User: The target is the DUF3892 domain-containing protein from Paraburkholderia.

Target sequence: MEDRWADYLIYEARFDATQTRIIRLRLAIDNGIAVDESGEYLRQDVVSAIKSGSTFATVFQDPGTGDWTFGHQVFLAAVNGVEYVKIGESASEKDDLGDTPSF

Starting nanobody, numbered sequentially along the chain: QVQLQESGGGLVQAGGSLRLTCALSERISSFKAMGWFRQPPGKEREFVASLLVALNSTHYTDSVKGRFTISRDNAENTLYLQMNSLKTEDTAVYYCAASRIPTGGILELYDYWGQGTQVTVSS

Co-folded model of the target and the binder:
């Protein structure tokens, strides 16, 4: 089996109007053979999946070649007692998926 | 040692219903995908339905969409396949399967299999 980046790959995200909280996510499956689309999910679905042991990463699709490239691993972090979805070290009180495209 | 055991198969008339049950020897949450496959007489094993465990997301082969439902009971370590509006072409040995990686209908990615239960749909 080829190495996988994560169980699920976030390739697009929709944030709320203030750009602080994820509303919906477009996910793909990284099964070691191919990257298959899985559909759209709510923030709570992804948070629950992370807590149950599934791994998530952001990815970018090259518009010219269609190739996927790894972005960042995704994790949950508490900031002032509130849980956020993050890709890096940030004390901001918001979800953060970096440059993940919107939809 | 992971064990999967199917039950609930049998003989049913076309238009009828059956519910298949798959008992697992460990918690469903230890797997990333669960699936049902079937082997019609004289044919290769083919995908029927799958469930991505963490996302509770389901996928079905086209010929069963709207008629079959995959579901689970985590407390009982049990996977189900509810089969409604059965047709003679649904006749097959049905297998439940599990994978430690997420997958839909890719048979080769399922490492844990039951022994199968026969479903026969008569006209």
């Amino acid at each position: 089996m080829e190495d996988r980046w994560a169980d699920y790959l976030i390739y697009e995200a929709r944030f709320d109007a203030t750009q602080t909280r994820i509303i919906r996510l477009r996910l793909a499956i990284d099964n070691g053979i191919a990257v298959d689309e899985s559909g759209e999910y709510l923030r709570q679905d992804v948070v629950s999946a992370i807590k149950s042991g599934s791994t998530f990463a952001t990815v970018f699709q090259d518009p010219g070649t269609g190739d996927w490239t790894f972005g960042h691993q995704v994790f949950l972090a508490a900031v002032n007692g509130v849980e956020y979805v993050k890709i890096g070290e940030s004390a901001s009180e918001k979800d953060d998926l970096g440059d993940t495209p919107s939809f | 040692q992971v064990q999967l055991q199917e039950s609930g198969g049998g003989l049913v008339q076309a238009g009828g219903s059956l519910r298949l049950t798959c008992a697992l020897s460990e918690r469903i949450s230890s797997f990333k995908a669960m699936g049902w496959f079937r082997q019609p007489p004289g044919k290769e094993r083919e995908f029927v339905a799958s469930l991505l465990v963490a996302l509770n997301s389901t996928h079905y082969t086209d010929s069963v969409k709207g008629r079959f439902t995959i579901s689970r009971d985590n407390a009982e370590n049990t996977l189900y396949l509810q089969m409604n509006s059965l047709k003679t072409e649904d006749t097959a040995v049905y297998y439940c399967a599990a994978s430690r990686i997420p997958t839909g209908g890719i048979l080769e990615l399922y490492d844990y299999w039951g022994q199968g239960t026969q479903v026969t749909v008569s006209s």

Reply: All structures and outcomes here are computed, and none has been tested by experiment.

User: What do L55I and S57N do together in the nanobody's CDR2?

Reply: The pair is predicted to be very harmful. In the starting design, L55 lies against target strand residues Y8, L27 and Y41, while S57 touches Y41 and hydrogen bonds to it. The mutant cannot be placed reliably on the target, and neither mutation can be blamed individually.

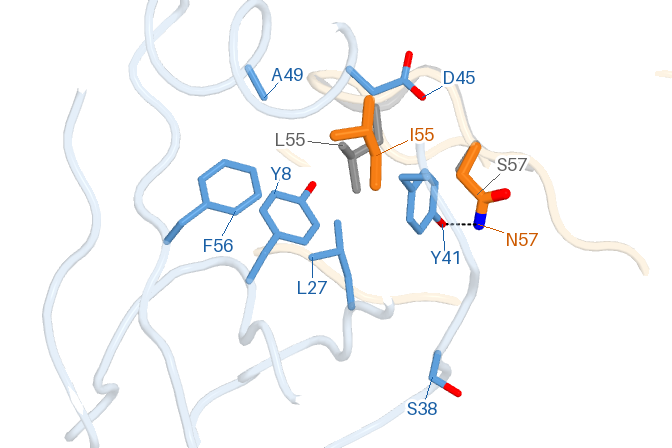
L55I and S57N near target Y8, L27 and Y41, with old side chains gray, new ones orange and target residues blue. Each close-up shows one of several predicted models, with close polar atoms joined by dashes; some don't hold up in repeat predictions, and the text doesn't count them.

User: And A54H, in the same loop?

Reply: It underperforms badly in silico. The small alanine rests on A49 in the target's helix. With histidine, no dependable binding geometry emerges, so there are no new contacts to explain the loss.

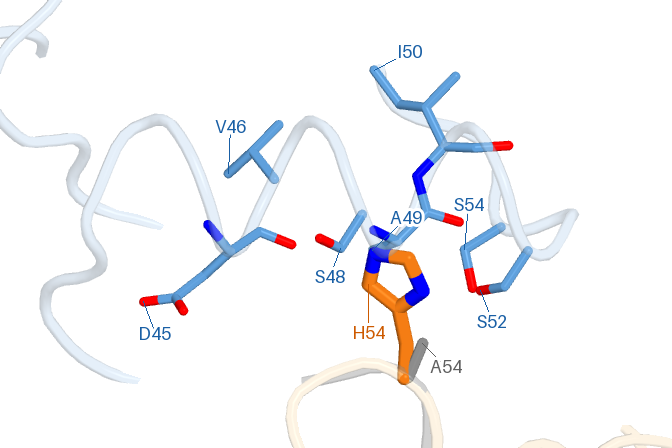
A54H laid onto the earlier design's pose, near target A49, S52 and S54.

User: What about G104R in CDR3?

Reply: This mutant is a better predicted binder and becomes the best design so far. Glycine makes no consistent contact, whereas arginine lies against target I29, forms a salt bridge with D36 and hydrogen bonds to the E37 backbone. Its long, positively charged side chain seems to suit a hydrophobic spot bordered by acidic residues.

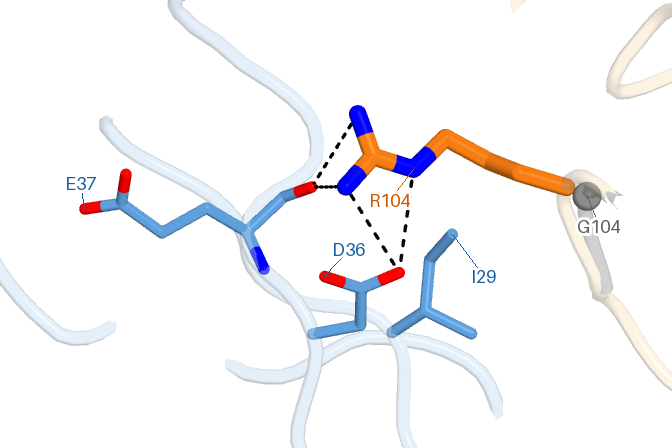
G104R with target I29, D36 and E37.

User: With R104 in place, how does L55W fare?

Reply: It is expected to be a weaker binder. Tryptophan keeps leucine's target partners, adds D45, V46, A49 and F56, and hydrogen bonds to Y8. However, the nanobody's A54 loses target A49, and its S57 loses both packing and hydrogen bonding with target Y41. The bulky ring may gain its contacts by displacing its neighbours.

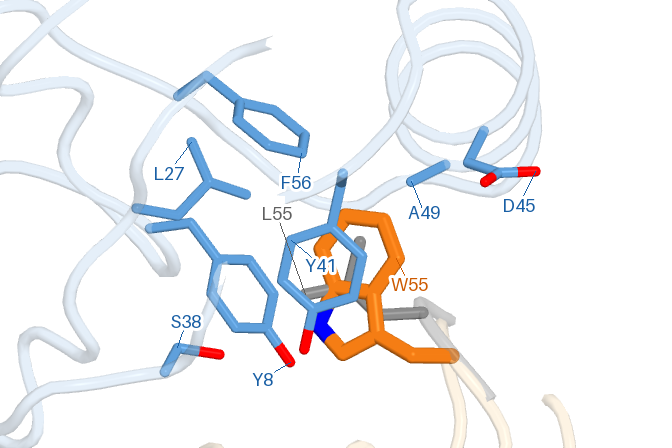
L55W among target Y8, L27, Y41, D45, A49 and F56.

User: What happens with P102L in CDR3?

Reply: By the model, it is much less likely to bind. Proline sits against target D7, Y8 and I29, and the leucine mutant has no trustworthy placement. Proline restricts the backbone, so it may help shape the loop as well as providing contact.

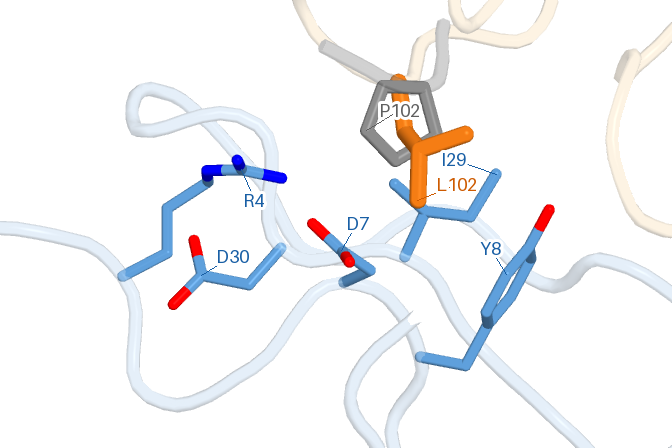
P102L near target D7, Y8 and I29.

User: And I106R, further along CDR3?

Reply: It outperforms the best design so far in silico and replaces it. Isoleucine only grazes target N31 and I33, while arginine forms a salt bridge with D36 and rests against E37, plausibly a better match for this acidic patch. The nanobody's T103 also gains a hydrogen bond to target E37, and its L55 picks up target D45 and A49.

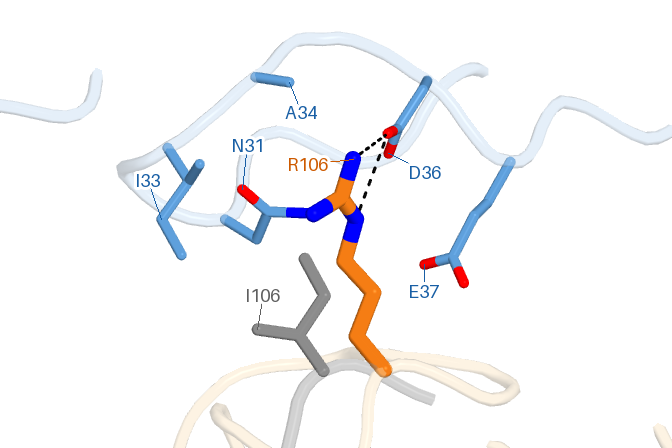
I106R with target N31, I33, D36 and E37.

User: How does P102L do with both arginines present?

Reply: It is a far poorer predicted binder. Leucine touches the same target residues as proline, D7, Y8 and I29, and the nanobody's R104 gains a hydrogen bond to the target's E37 backbone. But nanobody K32, A54 and L55 lose their packing against target D7, A49 and L27, respectively. That fits the idea that proline helps seat the wider interface.

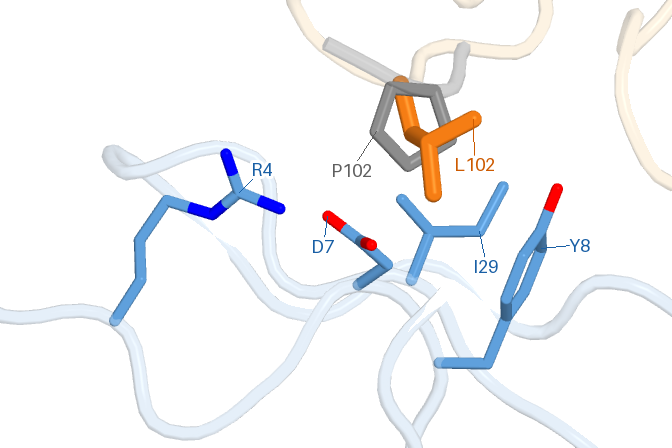
P102L beside target R4, D7, Y8 and I29.

User: What does K32Q do in CDR1?

Reply: It is predicted to be harmless, with no real gain, so lysine stays. Lysine's packing and salt bridge with target D7 give way to a hydrogen bond from glutamine to target S54. Nanobody L55 also loses target A49, and T103 and R104 lose hydrogen bonds to target E37. The D7 salt bridge therefore appears dispensable.

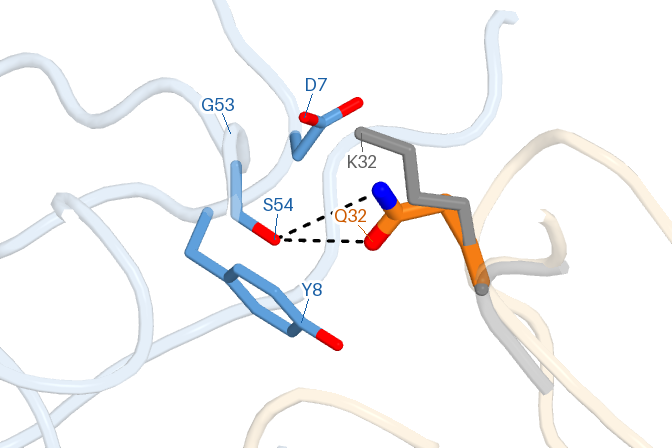
K32Q near target D7, G53 and S54.

User: What about L52I in CDR2 together with I101L in CDR3?

Reply: The double mutant underperforms in silico. Position 52 trades target I29 for Y8, while position 101 keeps target R4 but loses N31. Both mutations move a side-chain branch without changing size, and this comparison alone cannot separate their effects.

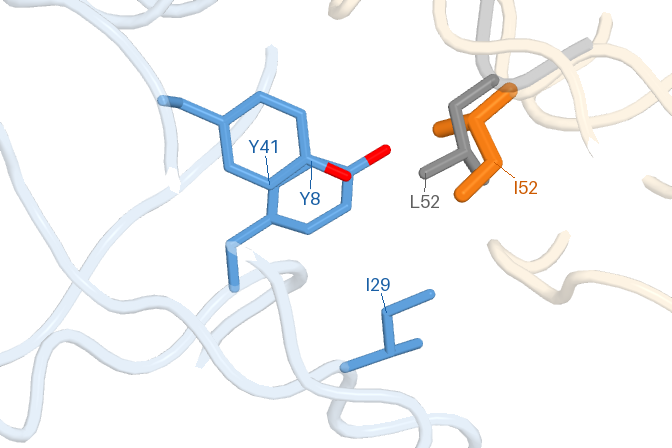
L52I with target Y8, I29 and Y41.

User: And K32R?

Reply: A much weaker binder is expected. Arginine keeps the positive charge that lysine pairs with target D7, yet the mutant finds no reliable position on the target. Since glutamine is tolerated, the larger head group may be the difficulty, though no contacts are available to confirm it.

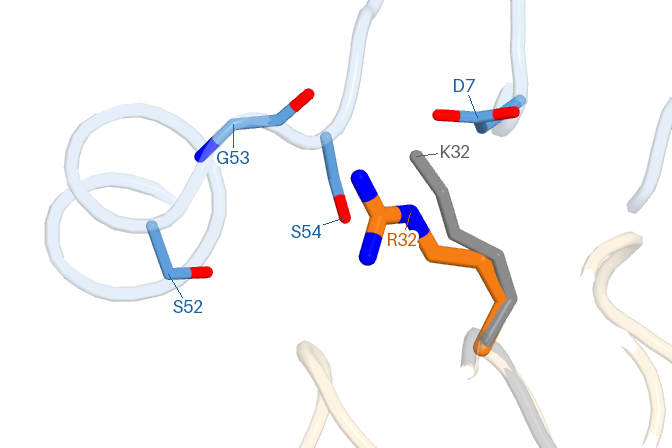
K32R laid onto the earlier design's pose, near target D7, G53 and S54.

User: What does I101L do alone?

Reply: Predicted binding is essentially unchanged, and isoleucine stays. Leucine holds on to target R4 and gives up N31, apparently at little cost. This points to L52I as the likely problem in the earlier double mutant.

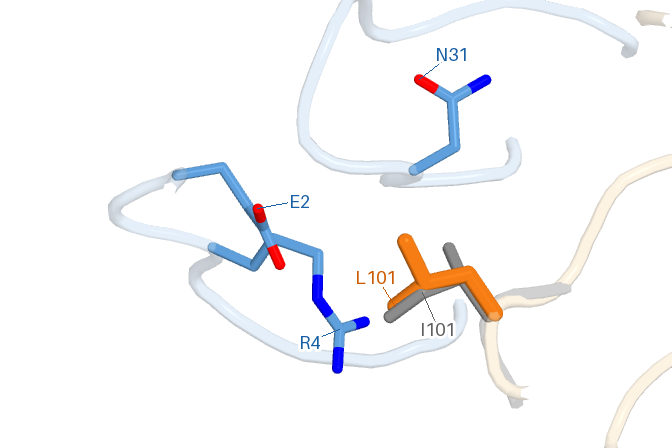
I101L near target E2, R4 and N31.

User: How about L52Y?

Reply: The model makes this mutant far less likely to bind. Tyrosine touches target I29 just as leucine does, but nanobody L55 loses target A49, and T103 and R104 lose hydrogen bonds to target E37. The same losses accompany the harmless K32Q, so they do not explain the drop. Leucine's shape may simply fit better than either a ring or isoleucine.

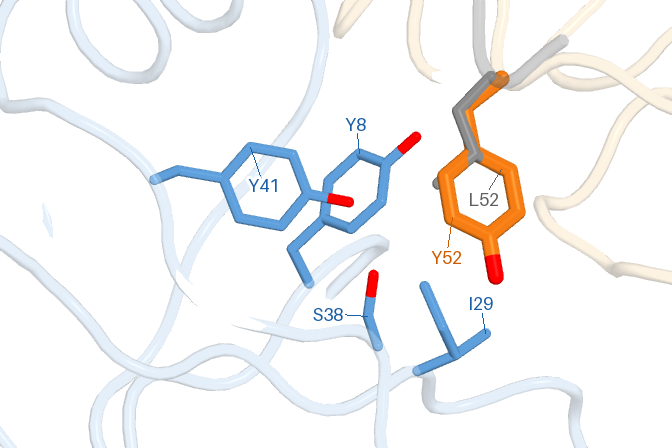
L52Y with target Y8, I29, S38 and Y41.

User: And L55I by itself?

Reply: It is predicted to be strongly harmful. Leucine here reaches target Y8, L27, Y41, D45, V46 and A49, bridging the strands and the helix. Isoleucine loses L27 and V46 while adding F56. Branching next to the backbone probably suits this pocket poorly, despite similar hydrophobicity.

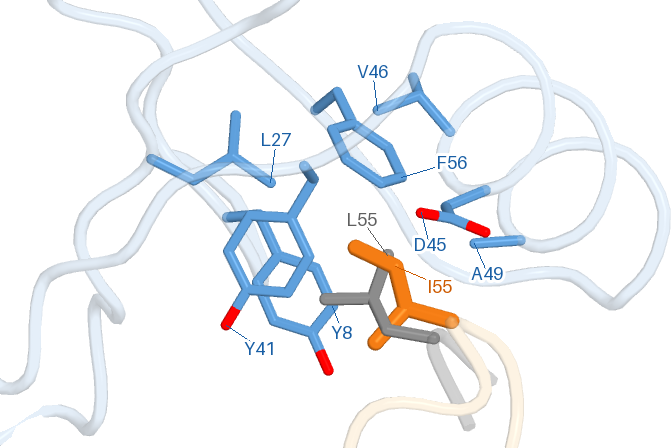
L55I among target Y8, L27, Y41, V46 and F56.

User: What do A54Y and L55P do together?

Reply: They give a much poorer predicted binder, with no credible placement on the target. Alanine's contact with target A49 and leucine's fit between strands and helix are both at stake. Tyrosine adds bulk and proline constrains the backbone, so either could be responsible.

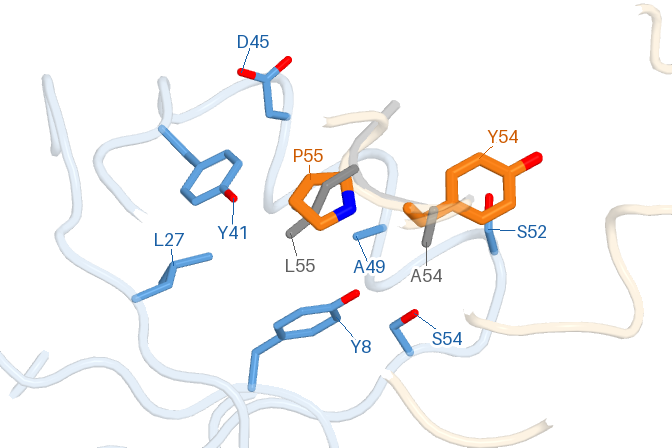
A54Y and L55P near target Y8, Y41, A49 and S52.

User: What about A54H combined with G105P in CDR3?

Reply: The combination is predicted to be helpful and becomes the best design so far. Histidine keeps alanine's contact with target A49 and extends to S52, G53 and S54, hydrogen bonding to the backbones of both serines and to the S54 side chain. A polar ring plausibly suits this end of the helix.

Proline makes no lasting target contact and gives up glycine's backbone hydrogen bond to target E37. Nanobody T103, R104 and R106 also lose E37 contacts, while R104 regains target I29. A54H alone fares badly in the starting design, so its effect may depend on the proline, the arginines or both. Neither new mutation can take sole credit.

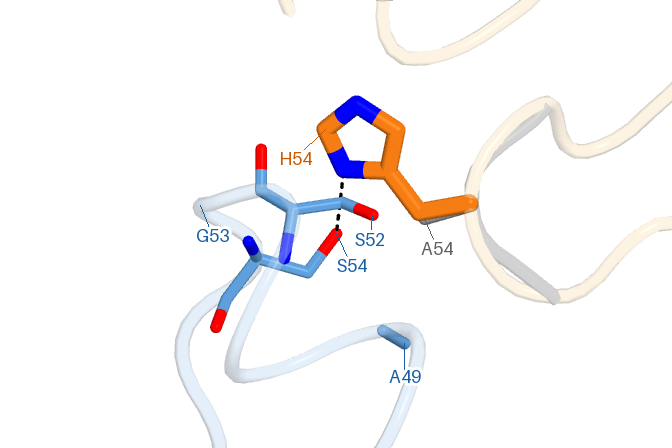
A54H with target A49, S52, G53 and S54.

User: On that background, what does L55V do?

Reply: It is expected to bind more weakly, so leucine stays. Valine retains target Y8 and Y41 but loses L27, D45 and A49. It seems too short to span the pocket, and it branches beside the backbone as isoleucine does.

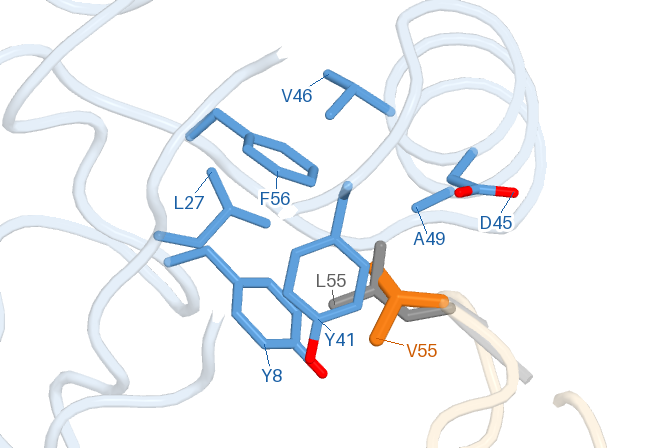
L55V near target Y8, L27, Y41, D45 and A49.

User: Which design is best overall?

Reply: The one carrying A54H, G104R, G105P and I106R. It is a far better predicted binder than the start, with a confidently modelled interface.

Its sequence is: QVQLQESGGGLVQAGGSLRLTCALSERISSFKAMGWFRQPPGKEREFVASLLVHLNSTHYTDSVKGRFTISRDNAENTLYLQMNSLKTEDTAVYYCAASRIPTRPRLELYDYWGQGTQVTVSS

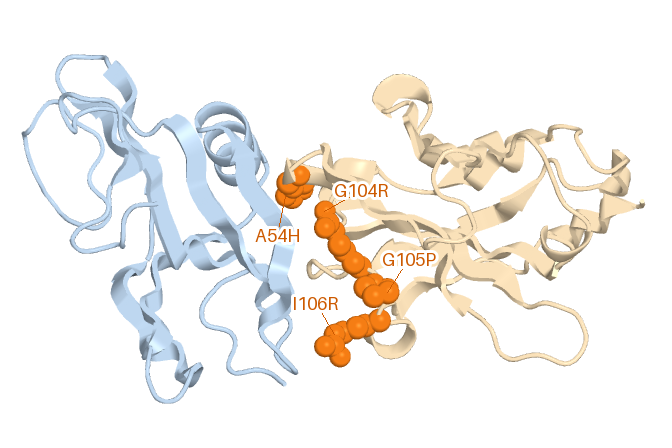
The final complex, with the target pale blue, the nanobody pale orange and side chains that differ from the start as orange spheres.

User: What does this target want from a binder?

Reply: The predictions favor closely fitted hydrophobic contacts with polar ones around them. Leucine at nanobody position 55 spans target Y8, L27, Y41, D45 and A49, while L52 meets target I29 and P102 rests on target D7, Y8 and I29. Nanobody S57 hydrogen bonds to target Y41 and L109 covers target N31 and I33, though neither is varied alone.

Arginine is favored at nanobody positions 104 and 106, beside the target's acidic patch. In the final model, R106 pairs with target D36, and R104 touches target I29 and hydrogen bonds to Y41 and the S38 backbone. Histidine at 54 engages the end of the target's helix, but is supported only alongside P105 and both arginines. Nanobody position 32 accepts lysine or glutamine, and 101 accepts isoleucine or leucine.

The predictions argue against tryptophan, isoleucine or valine at 55, tyrosine and probably isoleucine at 52, leucine at 102 and arginine at 32. At these positions, they favor the right shape over extra bulk or merely similar chemistry.